# Editing a minibinder against a Pseudomonas DUF3757 protein

The target is a DUF3757 domain-containing protein from Pseudomonas. Its binding site lies mostly on beta strands, with adjoining loops.

Target sequence: MMQSKIAVGVFAMMALMGNVYAAEATCPPIEKITQKPLAGGGFEYFAAGPNGSPLQWTGENQEAKEHFLKDSKFTDASNKTSTKAVICTYEGAGDAGVRVVLKAFNDVKPLPDTAWKDDFCKNPNISKCAFKYSTLTEPAKS

Starting minibinder, 64 residues: MRERYRRRRIVLENPPEATREALDRVIEGDLWYVSLELDDGEEFRFTRADKKGDRYYAYYRVRE

This is the structural model for those sequences.
Amino acid sequence: MMQSKIAVGVFAMMALMGNVYAAEATCPPIEKITQKPLAGGGFEYFAAGPNGSPLQWTGENQEAKEHFLKDSKFTDASNKTSTKAVICTYEGAGDAGVRVVLKAFNDVKPLPDTAWKDDFCKNPNISKCAFKYSTLTEPAKS
Amino acid sequence: MRERYRRRRIVLENPPEATREALDRVIEGDLWYVSLELDDGEEFRFTRADKKGDRYYAYYRVRE
Repeated sequence: MMQSKIAVGVFAMMALMGNVYAAEATCPPIEKITQKPLAGGGFEYFAAGPNGSPLQWTGENQEAKEHFLKDSKFTDASNKTSTKAVICTYEGAGDAGVRVVLKAFNDVKPLPDTAWKDDFCKNPNISKCAFKYSTLTEPAKS
Repeated sequence: MRERYRRRRIVLENPPEATREALDRVIEGDLWYVSLELDDGEEFRFTRADKKGDRYYAYYRVRE
């Protein structure tokens, strides 16, 4: 009698939790990418993670010049499930470019009306490479 | 006319360990490119790569 009512309540709570597991993101707009010089030359790149996450997009280009960040434009995104990575590429003229990665995404799927095809999205409009994900793998706390 | 670039692909079967490590960093998004010297002494900058097992696909850009 009473256990049947408790079991029903538990099932209802589980259904509600299932409906809130998806979040949406894009690659960082290039205006939100910052750079730091590397000691041996080139630059490291950083951008804030999606949806208030403390995680960061990171990357490096050992031969980057300071102006590469201003001169590069979003080109494509790729999803690598095996490493939980979304990889964002911004190309300029010649060998100029920036790439950042965040290796924390679980269950990445394309949003509707995007250019995603086979875990790869090539489009100059960053919003055409939007995606959803269930969770981010949080860093271990000491 | 504007500068135009064509992407070329090189297939590397079972490449040496140092080459694998460098290409893996490009594949995983950690690095922008790796420079490799090919058999004729010509050096190429590979800005993209992929792999299947021990086979690597490395891509470089050529100005037309």

The site mixes acidic residues (E60, E63, D76, E91, D95), basic ones (K80, R99, K103) and uncharged ones such as T89, G97 and V98. Every structure and outcome here is computed, and nothing is measured in a laboratory. Each round edits the best design so far, and edits carry forward only when predicted binding is stronger.

## Round 1: E28D and R45V

Problem: Binder E28, in the first helix, grazes target I87, V101 and K103, while binder R45, in the third strand, forms salt bridges with target E63 and D95. What do E28D and R45V do?

Solution: Predicted binding is about the same, so neither is kept. D28 grazes the same residues, and V45 rests against target D95 without the salt bridges. Those bridges seem dispensable here, unless the edits offset each other.

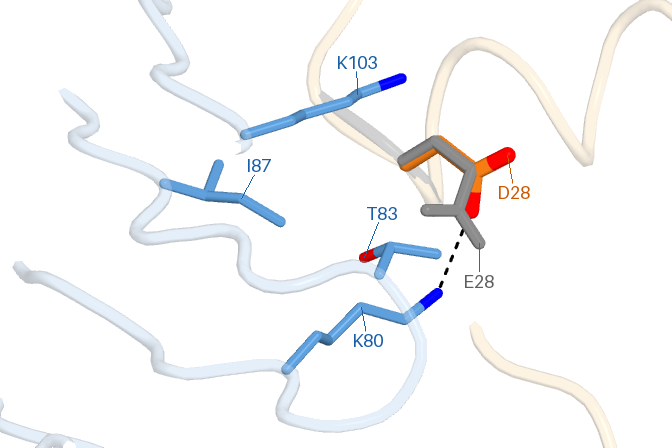
E28D beside target K80, T83, I87 and K103, with the old side chain gray, the new one orange and target residues blue. Each close-up shows one of several predicted models, with close polar atoms joined by dashes; the description keeps to bonds found in a majority of the models.

## Round 2: G29D and D30A

Problem: In the binder's loop, G29 brushes target T58, I87, R99 and V101. Its neighbour D30 makes a backbone-to-backbone hydrogen bond with target E60 and a salt bridge with target K103. How do G29D and D30A fare?

Solution: The variant is predicted to bind far more weakly and cannot be placed reliably. Crowding where glycine sat, or losing the salt bridge, could be responsible.

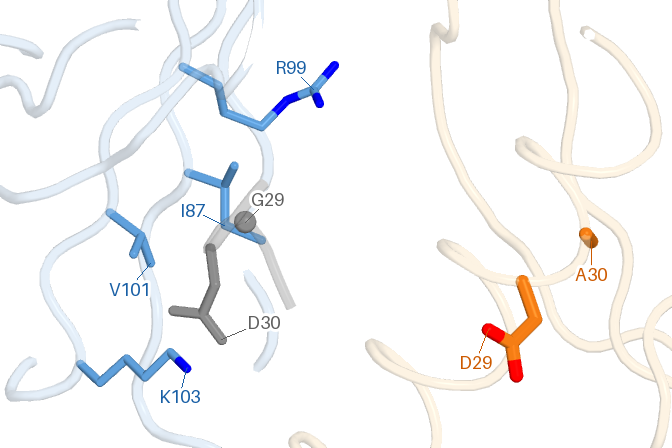
G29D and D30A laid onto the earlier pose, near target I87, R99, V101 and K103.

## Round 3: W32N

Problem: Binder loop residue W32 lies against target N61, T89 and A96 through R99. It hydrogen-bonds to target D95's backbone, and its own backbone bonds to target E60 and R99. What follows from W32N?

Solution: Predicted binding is much weaker, with no dependable pose. Small, polar asparagine probably cannot cover the surface that the rings do.

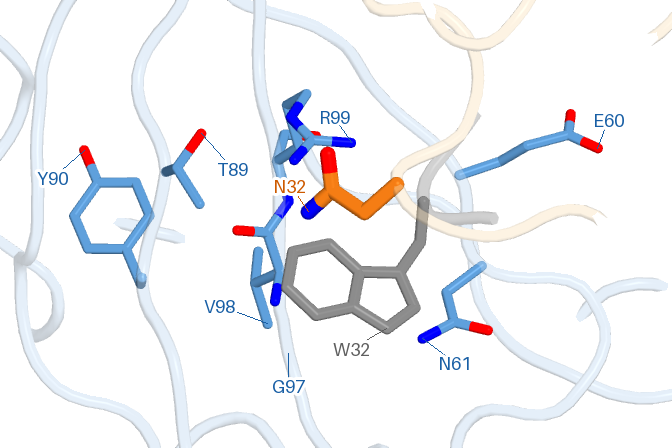
W32N laid onto the earlier pose, near target N61, T89 and R99.

## Round 4: V26D and W32Q

Problem: Binder helix residue V26 just reaches target R99, and binder W32 covers the patch around target T89. What happens with V26D and W32Q?

Solution: This design is predicted to bind more weakly, and its placement is uncertain. Glutamine lacks a broad aromatic face, a plausible cause, though D26 may contribute.

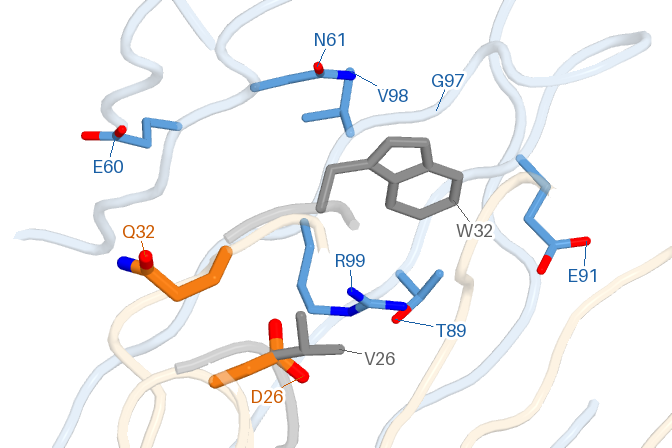
W32Q and V26D laid onto the earlier pose, near target N61, T89 and R99.

## Round 5: G29L and W32R

Problem: Binder G29 skims target I87 and V101, while binder W32 contacts target G97, V98 and R99. How does the design respond to G29L and W32R?

Solution: Predicted binding is weaker, and no trustworthy arrangement emerges. Arginine is large but flexible and charged, so it may replace a ring poorly. Leucine could also crowd the loop.

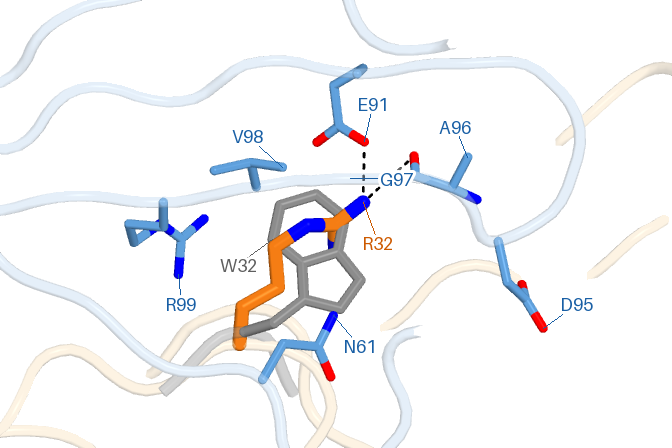
W32R beside target N61, E91, D95 and R99.

## Round 6: W32F

Problem: Besides covering the patch around target T89, binder W32 donates a hydrogen bond to target D95's backbone. What does W32F do?

Solution: Predicted binding is stronger, and W32F joins the best design so far. F32 keeps the backbone bonds to target E60 and R99 and lies against target N61, T89, E91 and G97 through R99. The D95 bond disappears, and binder S35 replaces Y33 in hydrogen-bonding to target E63. Aromatic fit apparently matters more here than tryptophan's side-chain hydrogen bond.

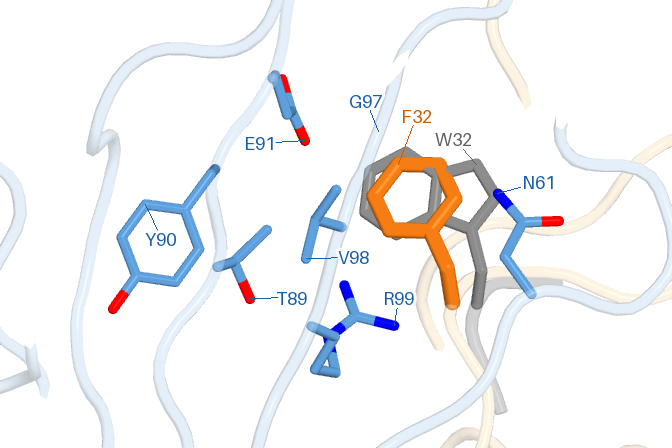
W32F beside target N61, T89, E91 and R99.

## Round 7: R45V and T47V

Problem: On the binder's third strand, R45 pairs with target E63 and D95, and the backbone of binder T47 bonds to target R99. What comes of R45V and T47V?

Solution: The pair leaves predicted binding far weaker, without a reliable pose. R45V is tolerated in round 1, which casts suspicion on T47V, but the arginine may matter more now that F32 is present.

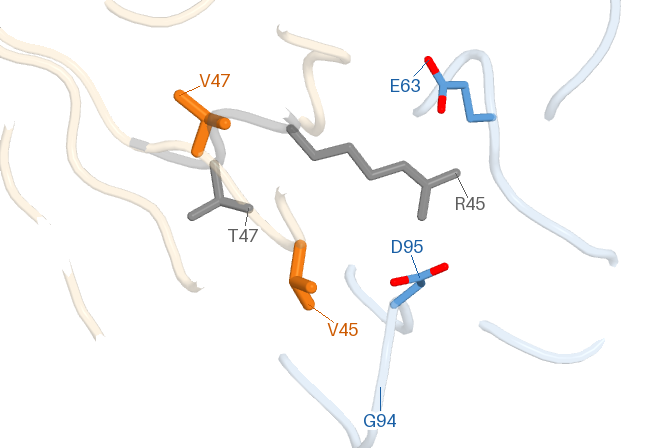
R45V and T47V laid onto the earlier pose, near target E63, G94 and D95.

## Round 8: I27V and S35P

Problem: Binder helix residue I27 lightly contacts target K80 and I87. Binder S35, in the second strand, hydrogen-bonds to target E63. What is the effect of I27V and S35P?

Solution: The design is predicted to bind much more weakly, and its position is unresolved. Proline is the likelier cause, since it removes the hydroxyl and tends to disrupt strands, but neither edit is tested alone.

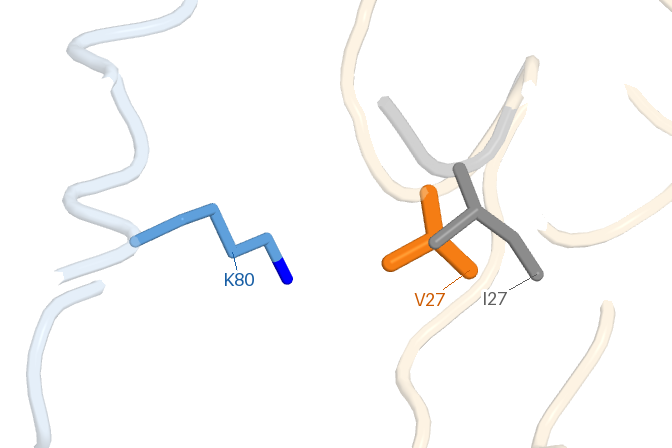
I27V beside target K80.

## Round 9: D30L and L31F

Problem: Binder D30 bonds to target E60's backbone and pairs with target K103. Binder L31 leans on target E60 and Q62, with a backbone bond to target R99. How do D30L and L31F perform?

Solution: Predicted binding is far weaker. The backbone bonds survive and F31 keeps leucine's partners, but the K103 salt bridge goes, as does one between binder R25 and target E60. Lost charge pairing is a reasonable explanation.

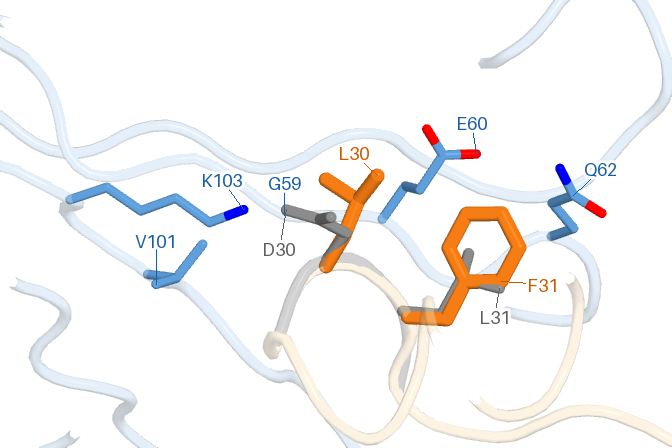
L31F and D30L beside target E60, Q62 and K103.

## Round 10: I27M

Problem: Binder I27 makes glancing contact with target K80 and I87. What does I27M change?

Solution: Predicted binding is essentially unchanged, and I27 stays. Methionine grazes the same residues, suggesting that this light contact accepts either hydrophobic shape.

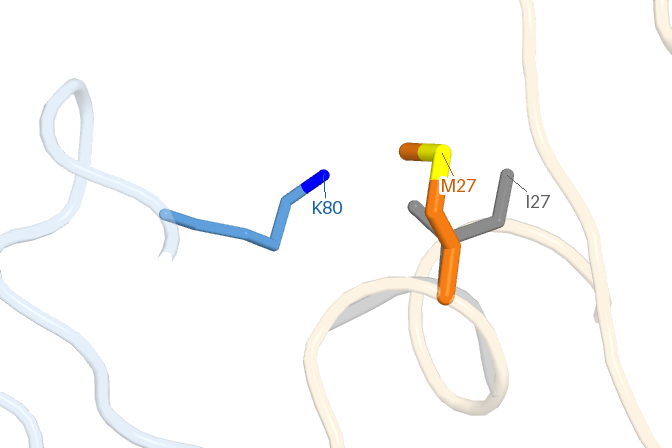
I27M beside target K80.

## Round 11: G29Q

Problem: Binder G29 sits just within reach of target I87 and R99 through V101. What happens with G29Q?

Solution: The variant is predicted to bind far more weakly. Q29 brushes target K103, and nearby binder residues gain bonds to target K80 and K103. However, target E60 loses its backbone bond with binder D30 and its salt bridge with binder R25. Adding a side chain seems to displace the loop.

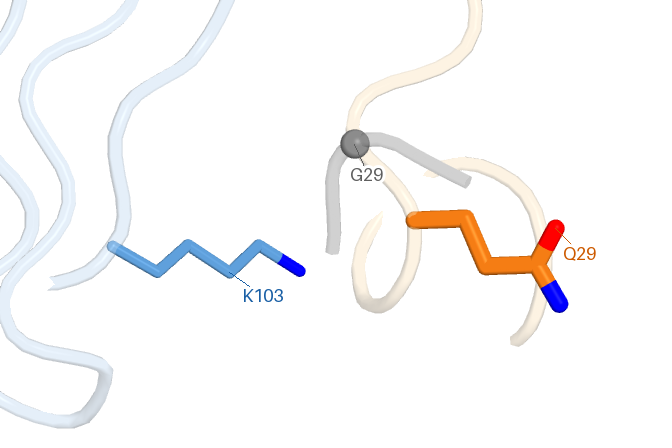
G29Q beside target K103, with the old binder laid onto the new pose.

## Round 12: R48W

Problem: Binder R48, in the third strand, forms salt bridges with target D76 and E91 but sits near positively charged target R99. How does R48W fare?

Solution: Predicted binding is weaker. Tryptophan finds no lasting contact with the target, so the salt bridges are probably worth more than any relief from repulsion.

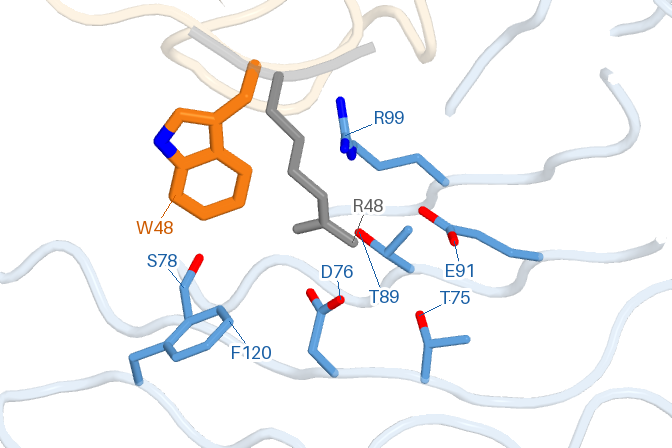
R48W beside target D76, E91, R99 and F120.

## Round 13: V26R

Problem: From the binder's helix, V26 only skims target R99. What does V26R bring?

Solution: Much weaker predicted binding results, with no well-defined pose. Arginine might repel R99, but aspartate here also appears in a losing variant, so charge of either sign may disturb how the helix sits.

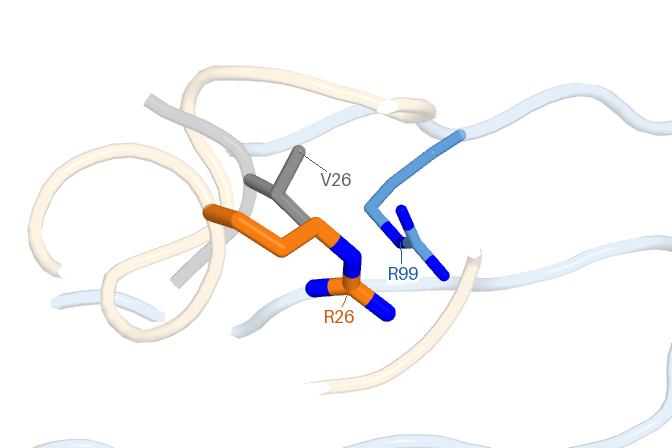
V26R beside target R99.

## Round 14: V26L and T47D

Problem: Binder V26 grazes target R99, and binder T47 hydrogen-bonds to that residue through its backbone. What follows from V26L and T47D?

Solution: The design is predicted to bind far more tightly, and both edits join F32 in the best design so far. Both R99 contacts persist, binder Y5 gains a hydrogen bond to target E91, and binder L31 leaves target Q62. D47 sits near the like charge of target E91, so the contacts do not readily explain the gain. Leucine may settle the helix, or aspartate may ease repulsion between binder R48 and target R99, but neither can be credited alone.

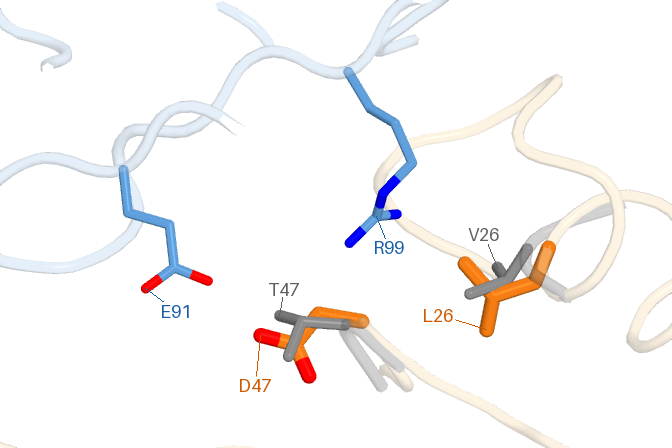
T47D and V26L beside target E91 and R99.

## Round 15: R45I

Problem: Binder R45 lies against target D95 and forms salt bridges with it and target E63. What is the effect of R45I?

Solution: Predicted binding is much weaker. I45 makes no persistent target contact, and target E63 loses its hydrogen bond with binder S35 while meeting binder Y33. Given round 1, the value of these salt bridges seems to depend on the surrounding design.

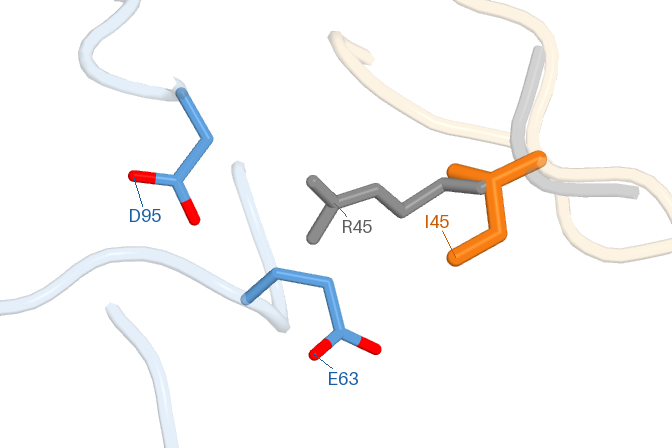
R45I beside target E63 and D95.

## Round 16: Y33L and E43R

Problem: Binder loop residue Y33 touches target N61 and D95 and hydrogen-bonds to the latter's backbone. Binder E43, in the third strand, has no consistent target partner. What do Y33L and E43R do?

Solution: Predicted binding holds about level, and neither is adopted. L33 rests on target E63, R43 remains unengaged, and binder Y5 loses its bond to target E91. These tyrosine hydrogen bonds appear dispensable.

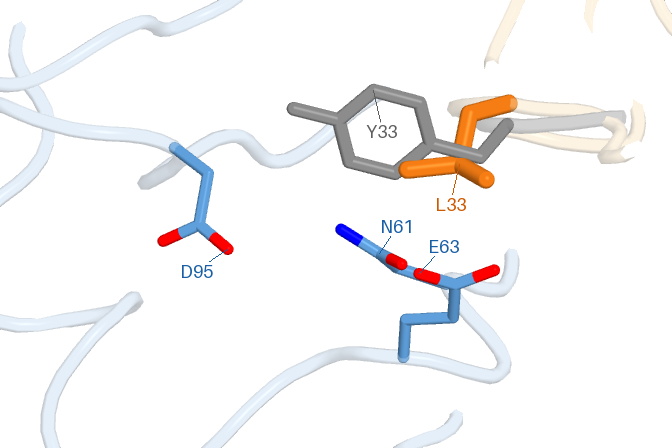
Y33L beside target N61, E63 and D95.

## Round 17: G29Q

Problem: With L26 and D47 in place, binder G29 brushes target T58, I87 and R99 through V101. How does G29Q fare in this setting?

Solution: Again the variant is predicted to bind far more weakly, now without a credible placement. The repeat suggests that the loop needs glycine's small size or backbone freedom.

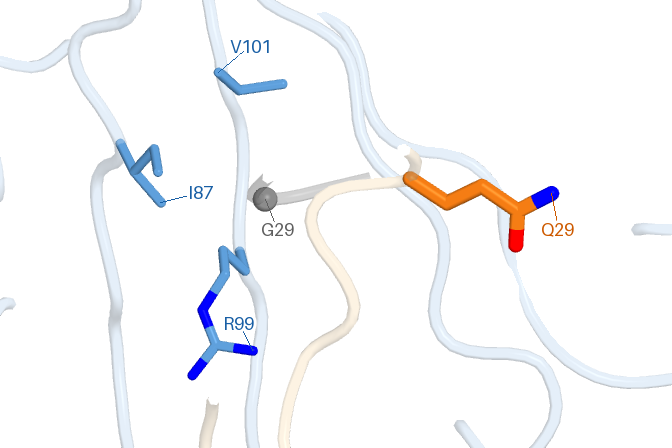
G29Q laid onto the earlier pose, near target I87, R99 and V101.

## Round 18: F32A

Problem: Binder F32 covers target N61, T89 and G97 through R99, with backbone bonds to target E60 and R99. What comes of F32A?

Solution: Predicted binding is far weaker. Alanine retains the backbone bonds but nestles against only target N61, while binder R61 gains contact with target D95. The ring's coverage is probably what is missed.

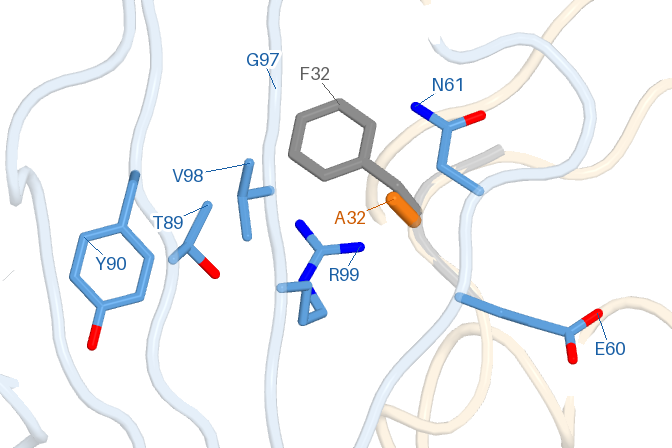
F32A beside target N61, T89, G97, V98 and R99.

## Round 19: E28D and Y33L

Problem: Binder E28 now forms a salt bridge with target K103, and binder Y33 contacts target N61 and D95. What happens with E28D and Y33L?

Solution: The variant is predicted to bind about as tightly, so the best design so far stands. The shorter D28 only grazes target K103 and its surroundings, L33 meets target E63, and binder R61 loses its bonds to target E91 and G94. The lost interactions may contribute little, or be compensated.

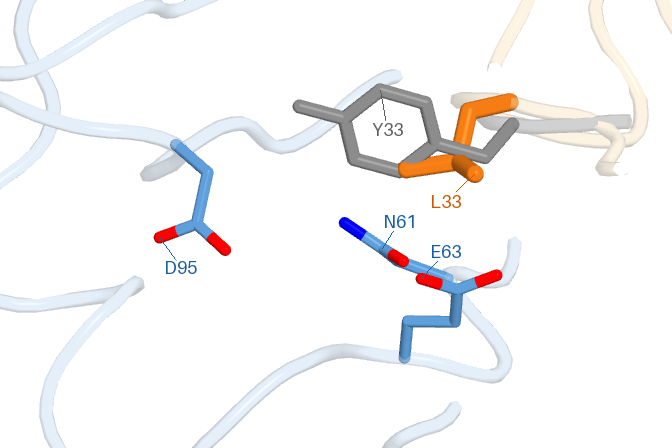
Y33L beside target N61, E63 and D95.

## The design with V26L, W32F and T47D

The overall best carries V26L, W32F and T47D. It is predicted to bind far more tightly than the start, with a confidently modelled interface.

Final sequence: MRERYRRRRIVLENPPEATREALDRLIEGDLFYVSLELDDGEEFRFDRADKKGDRYYAYYRVRE

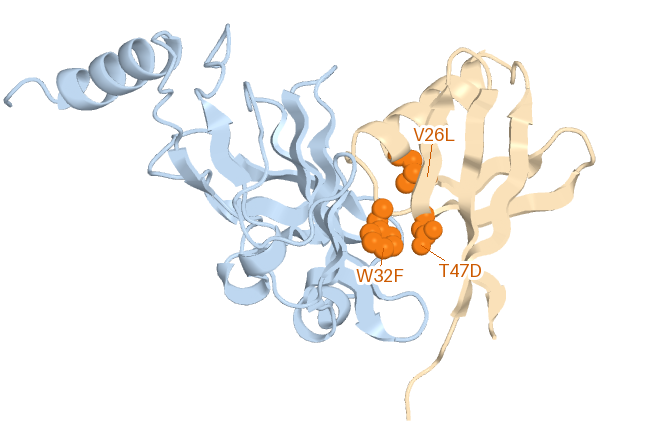
The whole final complex, with the target pale blue, the binder pale orange and side chains that differ from the start as orange spheres.

## What this target wants from a binder

The predictions favor a binder loop at positions 30 to 32 whose backbone hydrogen-bonds to target E60 and R99. They favor glycine at 29, aspartate at 30 facing target K103, and an aromatic ring at 32 over target N61, T89 and G97 through R99, with phenylalanine ahead of tryptophan.

Around that loop, they favor binder arginines at 48, for target D76 and E91, and at 45, for target E63 and D95, the latter at least in the later designs. Leucine at 26 and aspartate at 47 are favored as a pair. Binder positions 27, 28, 33 and 43 tolerate some change.

The predictions argue against adding a side chain at 29, putting a small or polar residue at 32, introducing charge at 26, or trading the salt bridges at 30, 45 and 48 for hydrophobic side chains. Proline at 35 is also suspect, although the evidence there, as at 30, comes only from paired edits.